# Fitting a minibinder to the aromatic and acidic surface of a DUF402 protein

Aromatic rings ask to be covered, while charged groups and exposed backbone need polar partners if they are to give up their water. This site on a bacterial DUF402 domain-containing protein offers all of them side by side. The starting design, a 68-residue minibinder, meets it with an N-terminal loop and two helices.

The target: MKGGVTVSAHEKIKLRFTFDETIDGLVKGQIYDAVKCDEKVGRLPAVRIIYDDGFMQLCPVFWFDLVENYTYFIDGDCAFDSFILHSTMFKEIKMVDVNYNEIIAEADLYESKWDSGYDMACIGLTNGYYYKQDEIRSIEIL

The starting binder: PLERKEADNPEGKRLRKQIFALQLRRDVVEYKIASYPDSEEYEQNKAILAGIKAELKEAFAQLRALNQ

In silico complex, binder last:
């Protein structure tokens, strides 16, 4: 039935539905609980949205945005990590790097792994530096 | 991390906004292709996607030139 996977509190994240088209069951601007998954919609990274009744729906990640004042971990899931990084654009963030330094800056450049010379996603910050996905531990939208 | 020379360049700022808009369009068109493979618009959407990818390649090339 549900694929034999039990969702734990440690696997749930929060995402805001922001897509401009009407999608049955989803309310624009509403925050949903979600669970990361390996499934895709075509070639697009996807996530499972959890409704109040526990029903889960596979949705492309680009339908969503990050929630402010909520920490997202860059944990090596290339597709979802890329979505997190892309979703920081033109927002003030707190980034924790792999050495546990806290960096507060606006993000203003995103390169997918296809756009970058490093075979992974990258972001540029207004602090004058450019970070590869594997240099980042976590991101919070401020 | 690597140093960015283009960060304060006005043309760099314009290019980065252009890149962001193209990346968003790319996501939408890829979604349409994946979701509607039998659509009469399928081949048109694939052509649109190829155009977006070419524009992104050019925009990134221009941005990288500002870093030199």
């Amino acid at each position: 039935m549900k694929g034999g996977v039990t969702v734990s509190a440690h696997e749930k994240i929060k995402l805001r539905f922001t897509f401009d088209e009407t999608i049955d069951g989803l309310v624009k601007g509403q925050i949903y609980d979600a669970v990361k998954c390996d499934e895709k919609v075509g070639r697009l990274p996807a996530v499972r949205i959890i409704y109040d009744d526990g029903f889960m729906q596979l949705c492309p990640v680009f339908w969503f945005d990050l929630v402010e004042n909520y920490t997202y971990f860059i944990d090596g899931d290339c597709a979802f990590d890329s979505f997190i990084l892309h979703s920081t654009m033109f927002k003030e963030i707190k980034m924790v790097d792999v050495n546990y330094n806290e960096i507060i800056a606006e993000a203003d450049l995103y390169e997918s792994k296809w756009d970058s010379g490093y075979d992974m996603a990258c972001i540029g910050l207004t602090n004058g530096y450019y970070y590869k996905q594997d240099e980042i531990r976590s991101i919070e939208i401020l | 991390p690597l140093e960015r020379k283009e960060a304060d360049n006005p043309e760099g700022k314009r290019l980065r906004k252009q890149i962001f808009a193209l990346q968003l369009r790319r996501d939408v068109v890829e979604y349409k292709i994946a979701s509607y493979p039998d659509s009469e618009e399928y081949e048109q959407n694939k052509a649109i996607l190829a155009g977006i990818k070419a524009e992104l390649k050019e925009a990134f090339a221009q941005l990288r030139a500002l870093n030199q």

All structures and binding outcomes here come from computation, not from the lab. Each mutant is built on, and compared with, the template, meaning the best design so far. Substitutions always refer to the binder.

## The helical face and the N-terminal loop

Were the binder to carry F to M at position 20, Y to P at 31 and K to S at 53, how would it fare? Likely worse than the template. M20 keeps the target's F90 but loses H86 and M89, P31 gives up the target's P60, F62 and W63, and S53 no longer faces its like-charged R43. Proline may disturb the first helix, where other contacts also vanish.

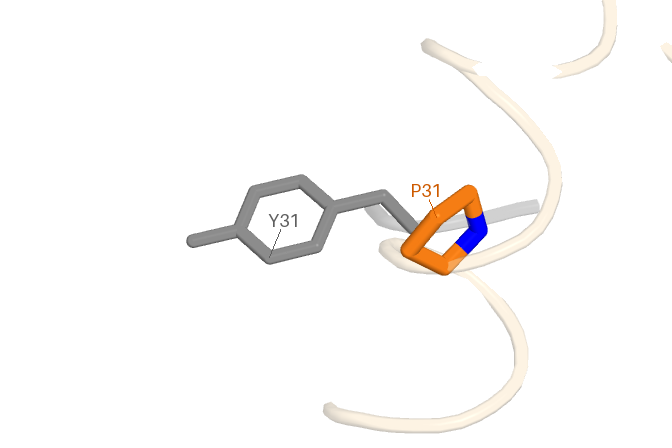
Y to P at 31, with the old binder laid onto the new pose and no target residue near enough to draw; close-ups show old side chains gray, new ones orange and target residues blue. Each close-up shows one of several predicted models, with close polar atoms joined by dashes; only those that persist from model to model count as bonds in the text.

What should we expect from P to F at position 1 with F to Y at 60? Probably diminished binding. Both residues keep their packing and gain a hydrogen bond, F1 to the target's E135 and Y60 to its Y110 backbone. The contacts don't explain the decline.

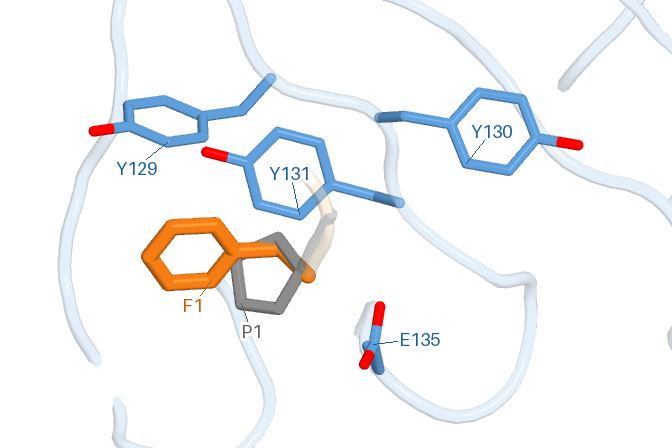
P to F at 1, with target Y129, Y130, Y131 and E135.

Would you agree that L to F at position 2 with A to N at 34 makes a better binder? The prediction disagrees: it is about equal. F2 stops packing against the target's Y118 and Y130 but keeps its backbone hydrogen bond to Y130. N34 settles against the target's G42.

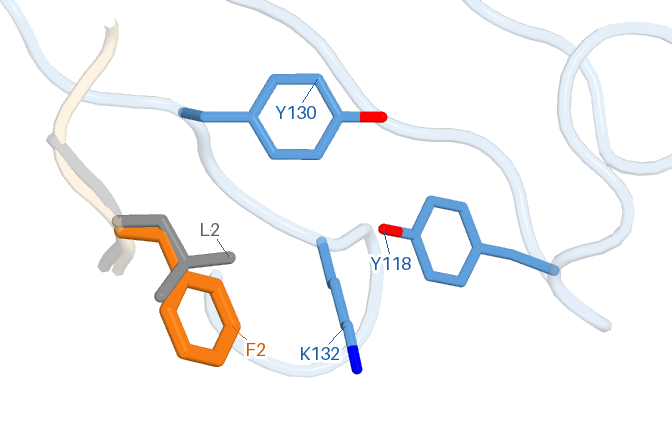
L to F at 2, with target Y118, Y130 and K132.

If the template acquires L to G at position 2 and K to S at 5, which way does binding move? Probably nowhere. Position 5 has no steady contact either way. Glycine still makes the backbone bond to the target's Y130, suggesting that the main chain matters more than the side chain at position 2.

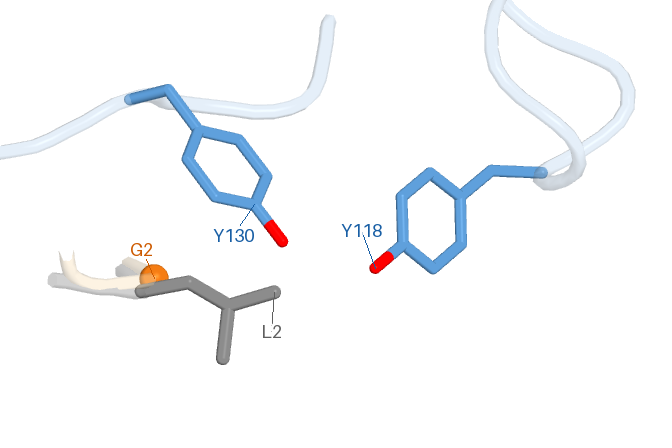
L to G at 2, with target Y118 and Y130.

How would a mutant with L to R at position 2, Q to R at 23 and D to Q at 27 fare? Likely on par with the template. R2 hydrogen-bonds to the target's Y118, R23 trades its hydrogen bonds for a salt bridge to the target's D115, and Q27 stays on the target's F62. The second helix loses some packing, perhaps offsetting any gain.

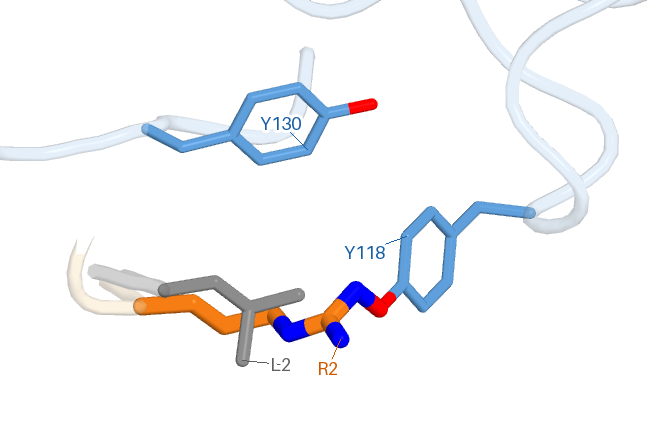
L to R at 2, with target Y118 and Y130.

## Around the target's D108

What is the expected outcome of E to P at position 3 with R to E at 16? Probably weaker binding. Position 3 only grazes the target in either form. R16 makes a salt bridge and a hydrogen bond with the target's D108, whereas E16 sets acid beside acid, a plausible cause of the loss.

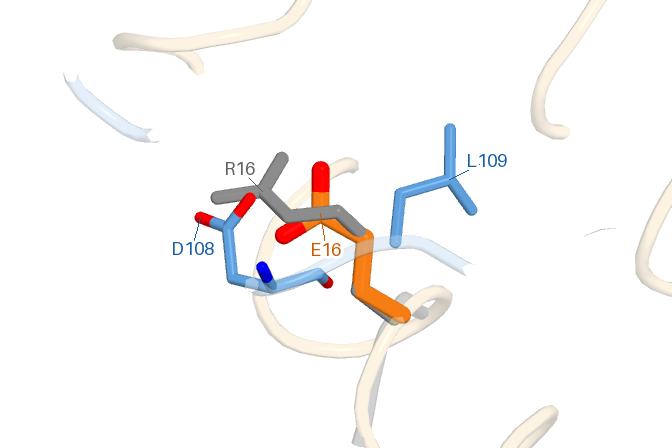
R to E at 16, with target D108 and L109.

Is a mutant with L to N at position 2, E to Q at 3 and R to E at 4 a better binder? No, it is predicted to bind worse. R4 had paired with the target's D108 and hydrogen-bonded to its L125 and G128. Neither E4 nor N2 holds any steady contact, and Q3 remains marginal. An acid near D108 may help dislodge the loop.

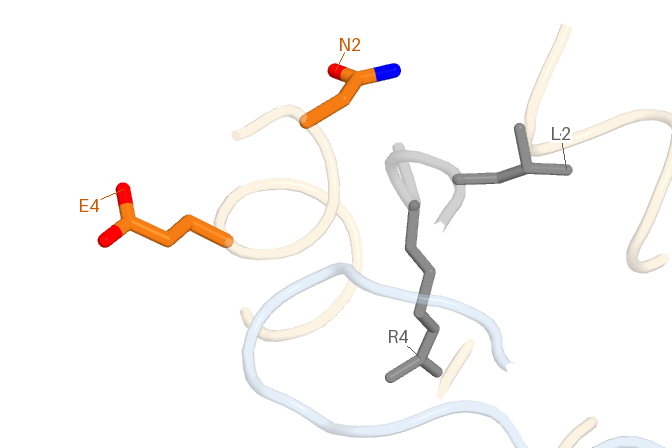
R to E at 4 and L to N at 2, with the old binder laid onto the new pose and no target residue near enough to draw.

## The aromatic patch at the target's F62 and W63

Suppose the template takes K to L at position 17 and Y to W at 31: where does binding go? Upward, most likely, and this mutant becomes the template. L17 rests on the target's F90, as lysine did. W31 leaves the target's P60 but keeps F62 and W63 and reaches F19, E21 and I23. The broader ring plausibly covers more of this largely nonpolar patch, though L17 may contribute.

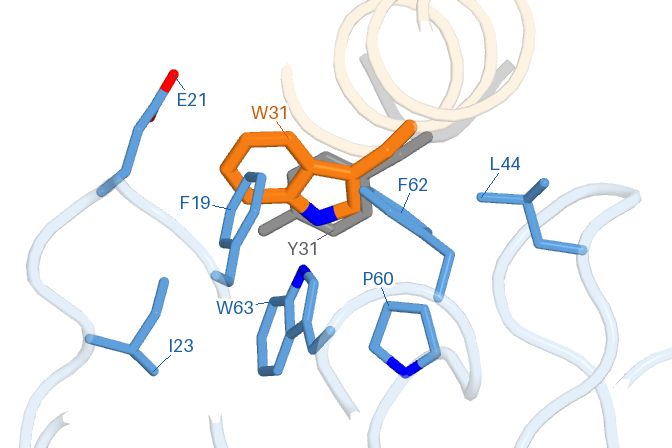
Y to W at 31, with target F19, E21, I23, P60, F62 and W63.

Were the binder to carry P to A at position 1 and W to F at 31, how would it compare? Likely worse. A1 keeps its packing and adds a backbone hydrogen bond to the target's E135. F31 covers only the target's L44 and F62, which fits a preference for the larger ring.

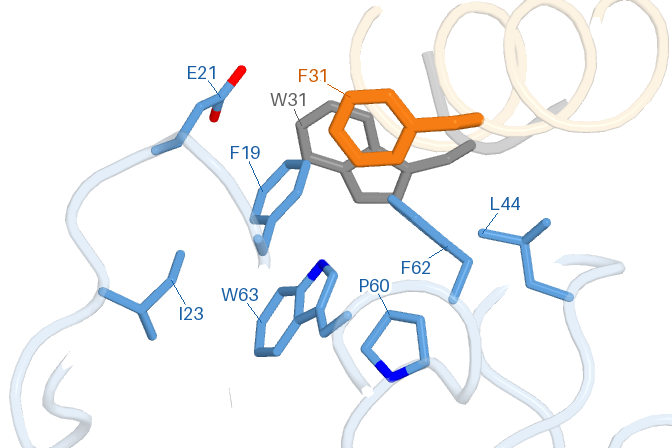
W to F at 31, with target F19, E21, I23, L44, F62 and W63.

## The loop anchor and the first helix

What should come of R to Y at position 4, D to G at 27 and K to D at 53? Probably greatly diminished binding. Y4 packs widely but replaces the salt bridge to the target's D108 with a hydrogen bond. G27 nearly loses the target's F62, and D53 has no steady partner. Glycine may also loosen the helix, but the effects can't be separated.

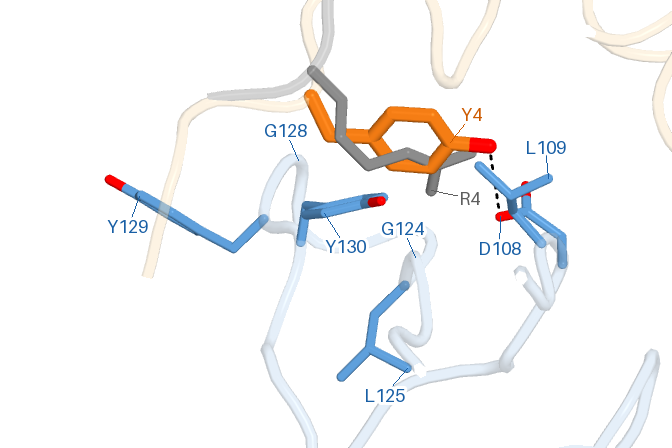
R to Y at 4, with target D108, L109, G124, L125, G128, Y129 and Y130.

Would you say R to V at position 4 with R to Q at 16 improves on the template? The prediction says it binds far worse. V4 touches only the target's Y129, losing the backbone bond to G128, and Q16 gives up the target's D108. The binder's K5 pairs with that aspartate instead, apparently without making up the loss.

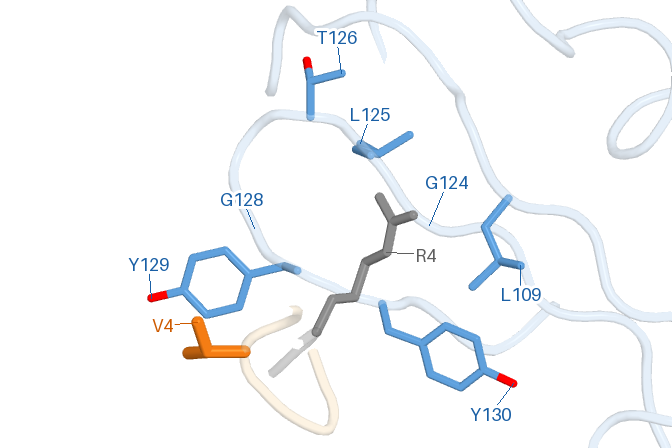
R to V at 4, with target L109, G124, L125, G128, Y129 and Y130.

With F to E at position 20, K to T at 32 and L to V at 63, which way does binding move? Sharply downward, most likely. E20 hydrogen-bonds to the target's H86 but holds a charge against nonpolar M89 and F90, which is probably costly. T32 loses a faint contact, and the shorter V63 scarcely reaches the target's L109.

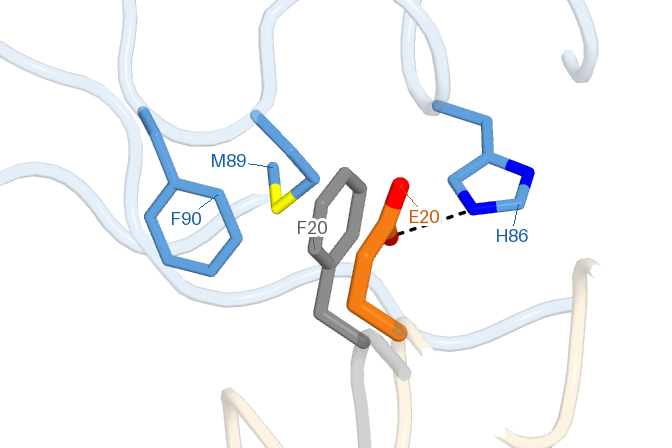
F to E at 20, with target H86, M89 and F90.

How would the binder fare with D to N at position 27, V to P at 28 and W to Y at 31? Likely worse than the template. N27 and P28 both stay on the target's F62, while Y31 trades the target's F19, E21 and I23 for V41, L44 and P60. The smaller ring and a proline inside the helix are both suspects.

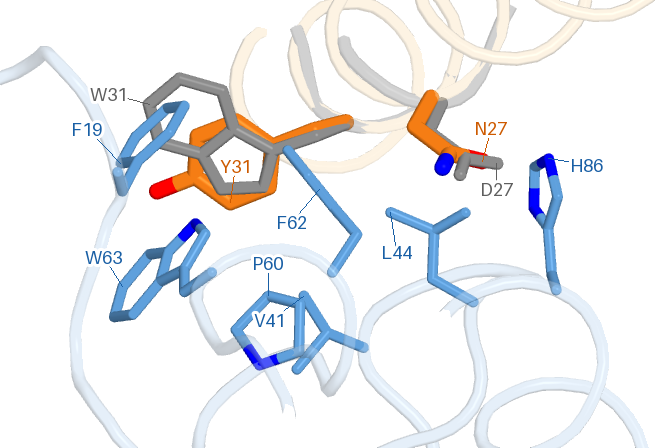
W to Y at 31 and D to N at 27, with target F19, V41, L44, P60, F62 and W63.

What do we expect from E to K at position 6, I to M at 19 and D to E at 27? Probably much weaker binding. K6 gains a salt bridge to the target's D108, E27 stays on its F62, and M19 loses a slight contact. The binder's Q23 and L63 let go of the target's Y110 and L109, but the contacts hardly explain so large a drop.

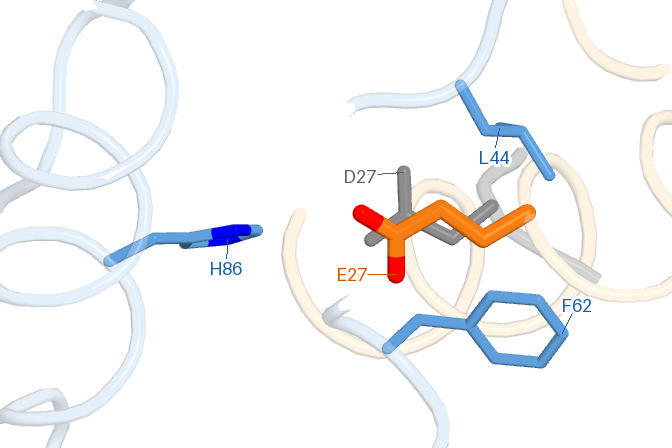
D to E at 27, with target L44, F62 and H86.

Do A to V at position 7 and D to N at 27 make a better binder? Yes, by prediction, and both enter the template. V7 packs against the target's T126, where alanine had no steady contact. N27 stays on the target's F62, where an amide may be easier to bury than an acid. The binder's R64 also pairs with the target's E111, so the credit is hard to assign.

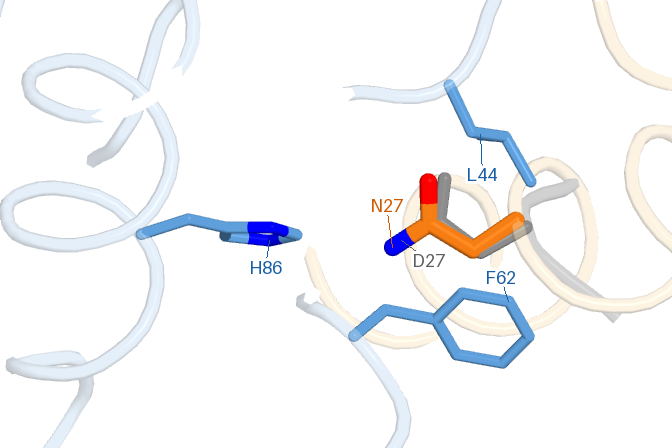
D to N at 27, with target L44, F62 and H86.

If the template acquires R to L at position 4, E to D at 6 and L to V at 24, where does binding head? Upward, most likely, and all three are kept. L4 gives up the salt bridge to the target's D108 but retains the G128 backbone bond and packing on Y130. D6 and V24 make no steady contact. The binder's R16 takes over arginine 4's hydrogen bond to the target's L125, and V7 meets G128, so the loop may simply have found a better seat.

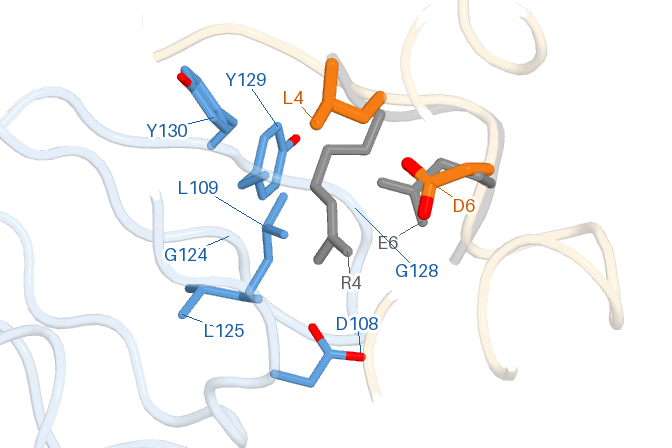
R to L at 4 and E to D at 6, with target D108, L109, L125, G128 and Y130.

## Packing beside the target's L109 and G128

Were the binder to carry K to L at position 32 and L to F at 63, how would it do? Likely worse. L32 has no steady contact, and F63 packs on the target's L109 as leucine did. The binder's R16 loses its bond to the target's L125, perhaps because the extra bulk shifts the fit.

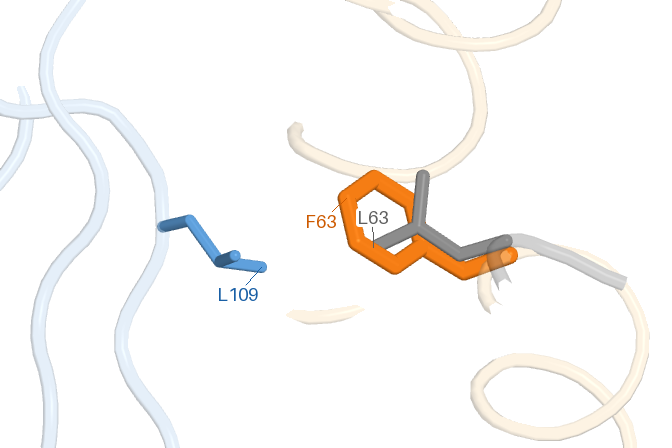
L to F at 63, with target L109.

What is the expected result of L to G at position 2 with V to S at 7? Probably diminished binding. G2 keeps its backbone bond to the target's Y130, but S7 only brushes G128, and the binder's R16 again loses the target's L125. Since glycine at 2 was tolerated on an earlier template, the missing valine is the likelier cause.

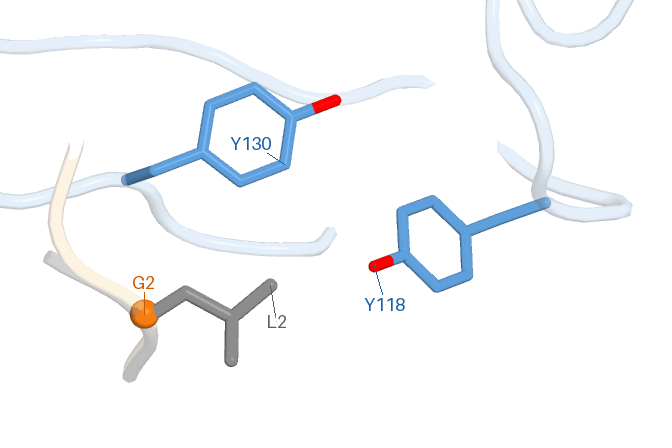
L to G at 2, with target Y118 and Y130.

## What this surface asks of a binder

The best design carries L4, D6, V7, L17, V24, N27 and W31. It is predicted to bind far better than the start, with a confidently modelled interface.

Its sequence: PLELKDVDNPEGKRLRLQIFALQVRRNVVEWKIASYPDSEEYEQNKAILAGIKAELKEAFAQLRALNQ

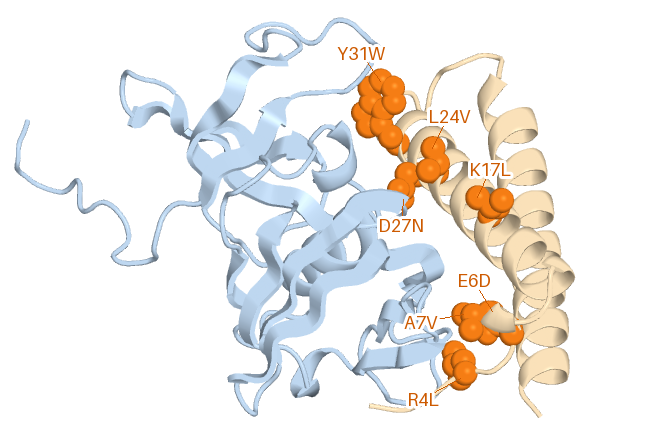
The whole final complex, with the target pale blue, the binder pale orange and side chains that differ from the start as orange spheres.

The predictions favor a loop whose backbone at positions 2 and 4 pairs with the target's Y130 and G128. Position 2 tolerates varied side chains, position 4 does well with leucine or arginine, and position 7 suits a small hydrophobe such as valine.

On the helices, they favor R16 against the target's D108, F20 over its M89 and F90, neutral N27 on its F62, and a broad W31 across its F19, F62 and W63. Leucines at 17 and 63 suit the target's F90 and L109.

They disfavor acids at 4, 16 and 20, smaller rings at 31, and proline or glycine in the first helix where it meets the aromatic patch. Because every mutant combines substitutions, these preferences remain inferences, and an added salt bridge or hydrogen bond is no guarantee of better predicted binding.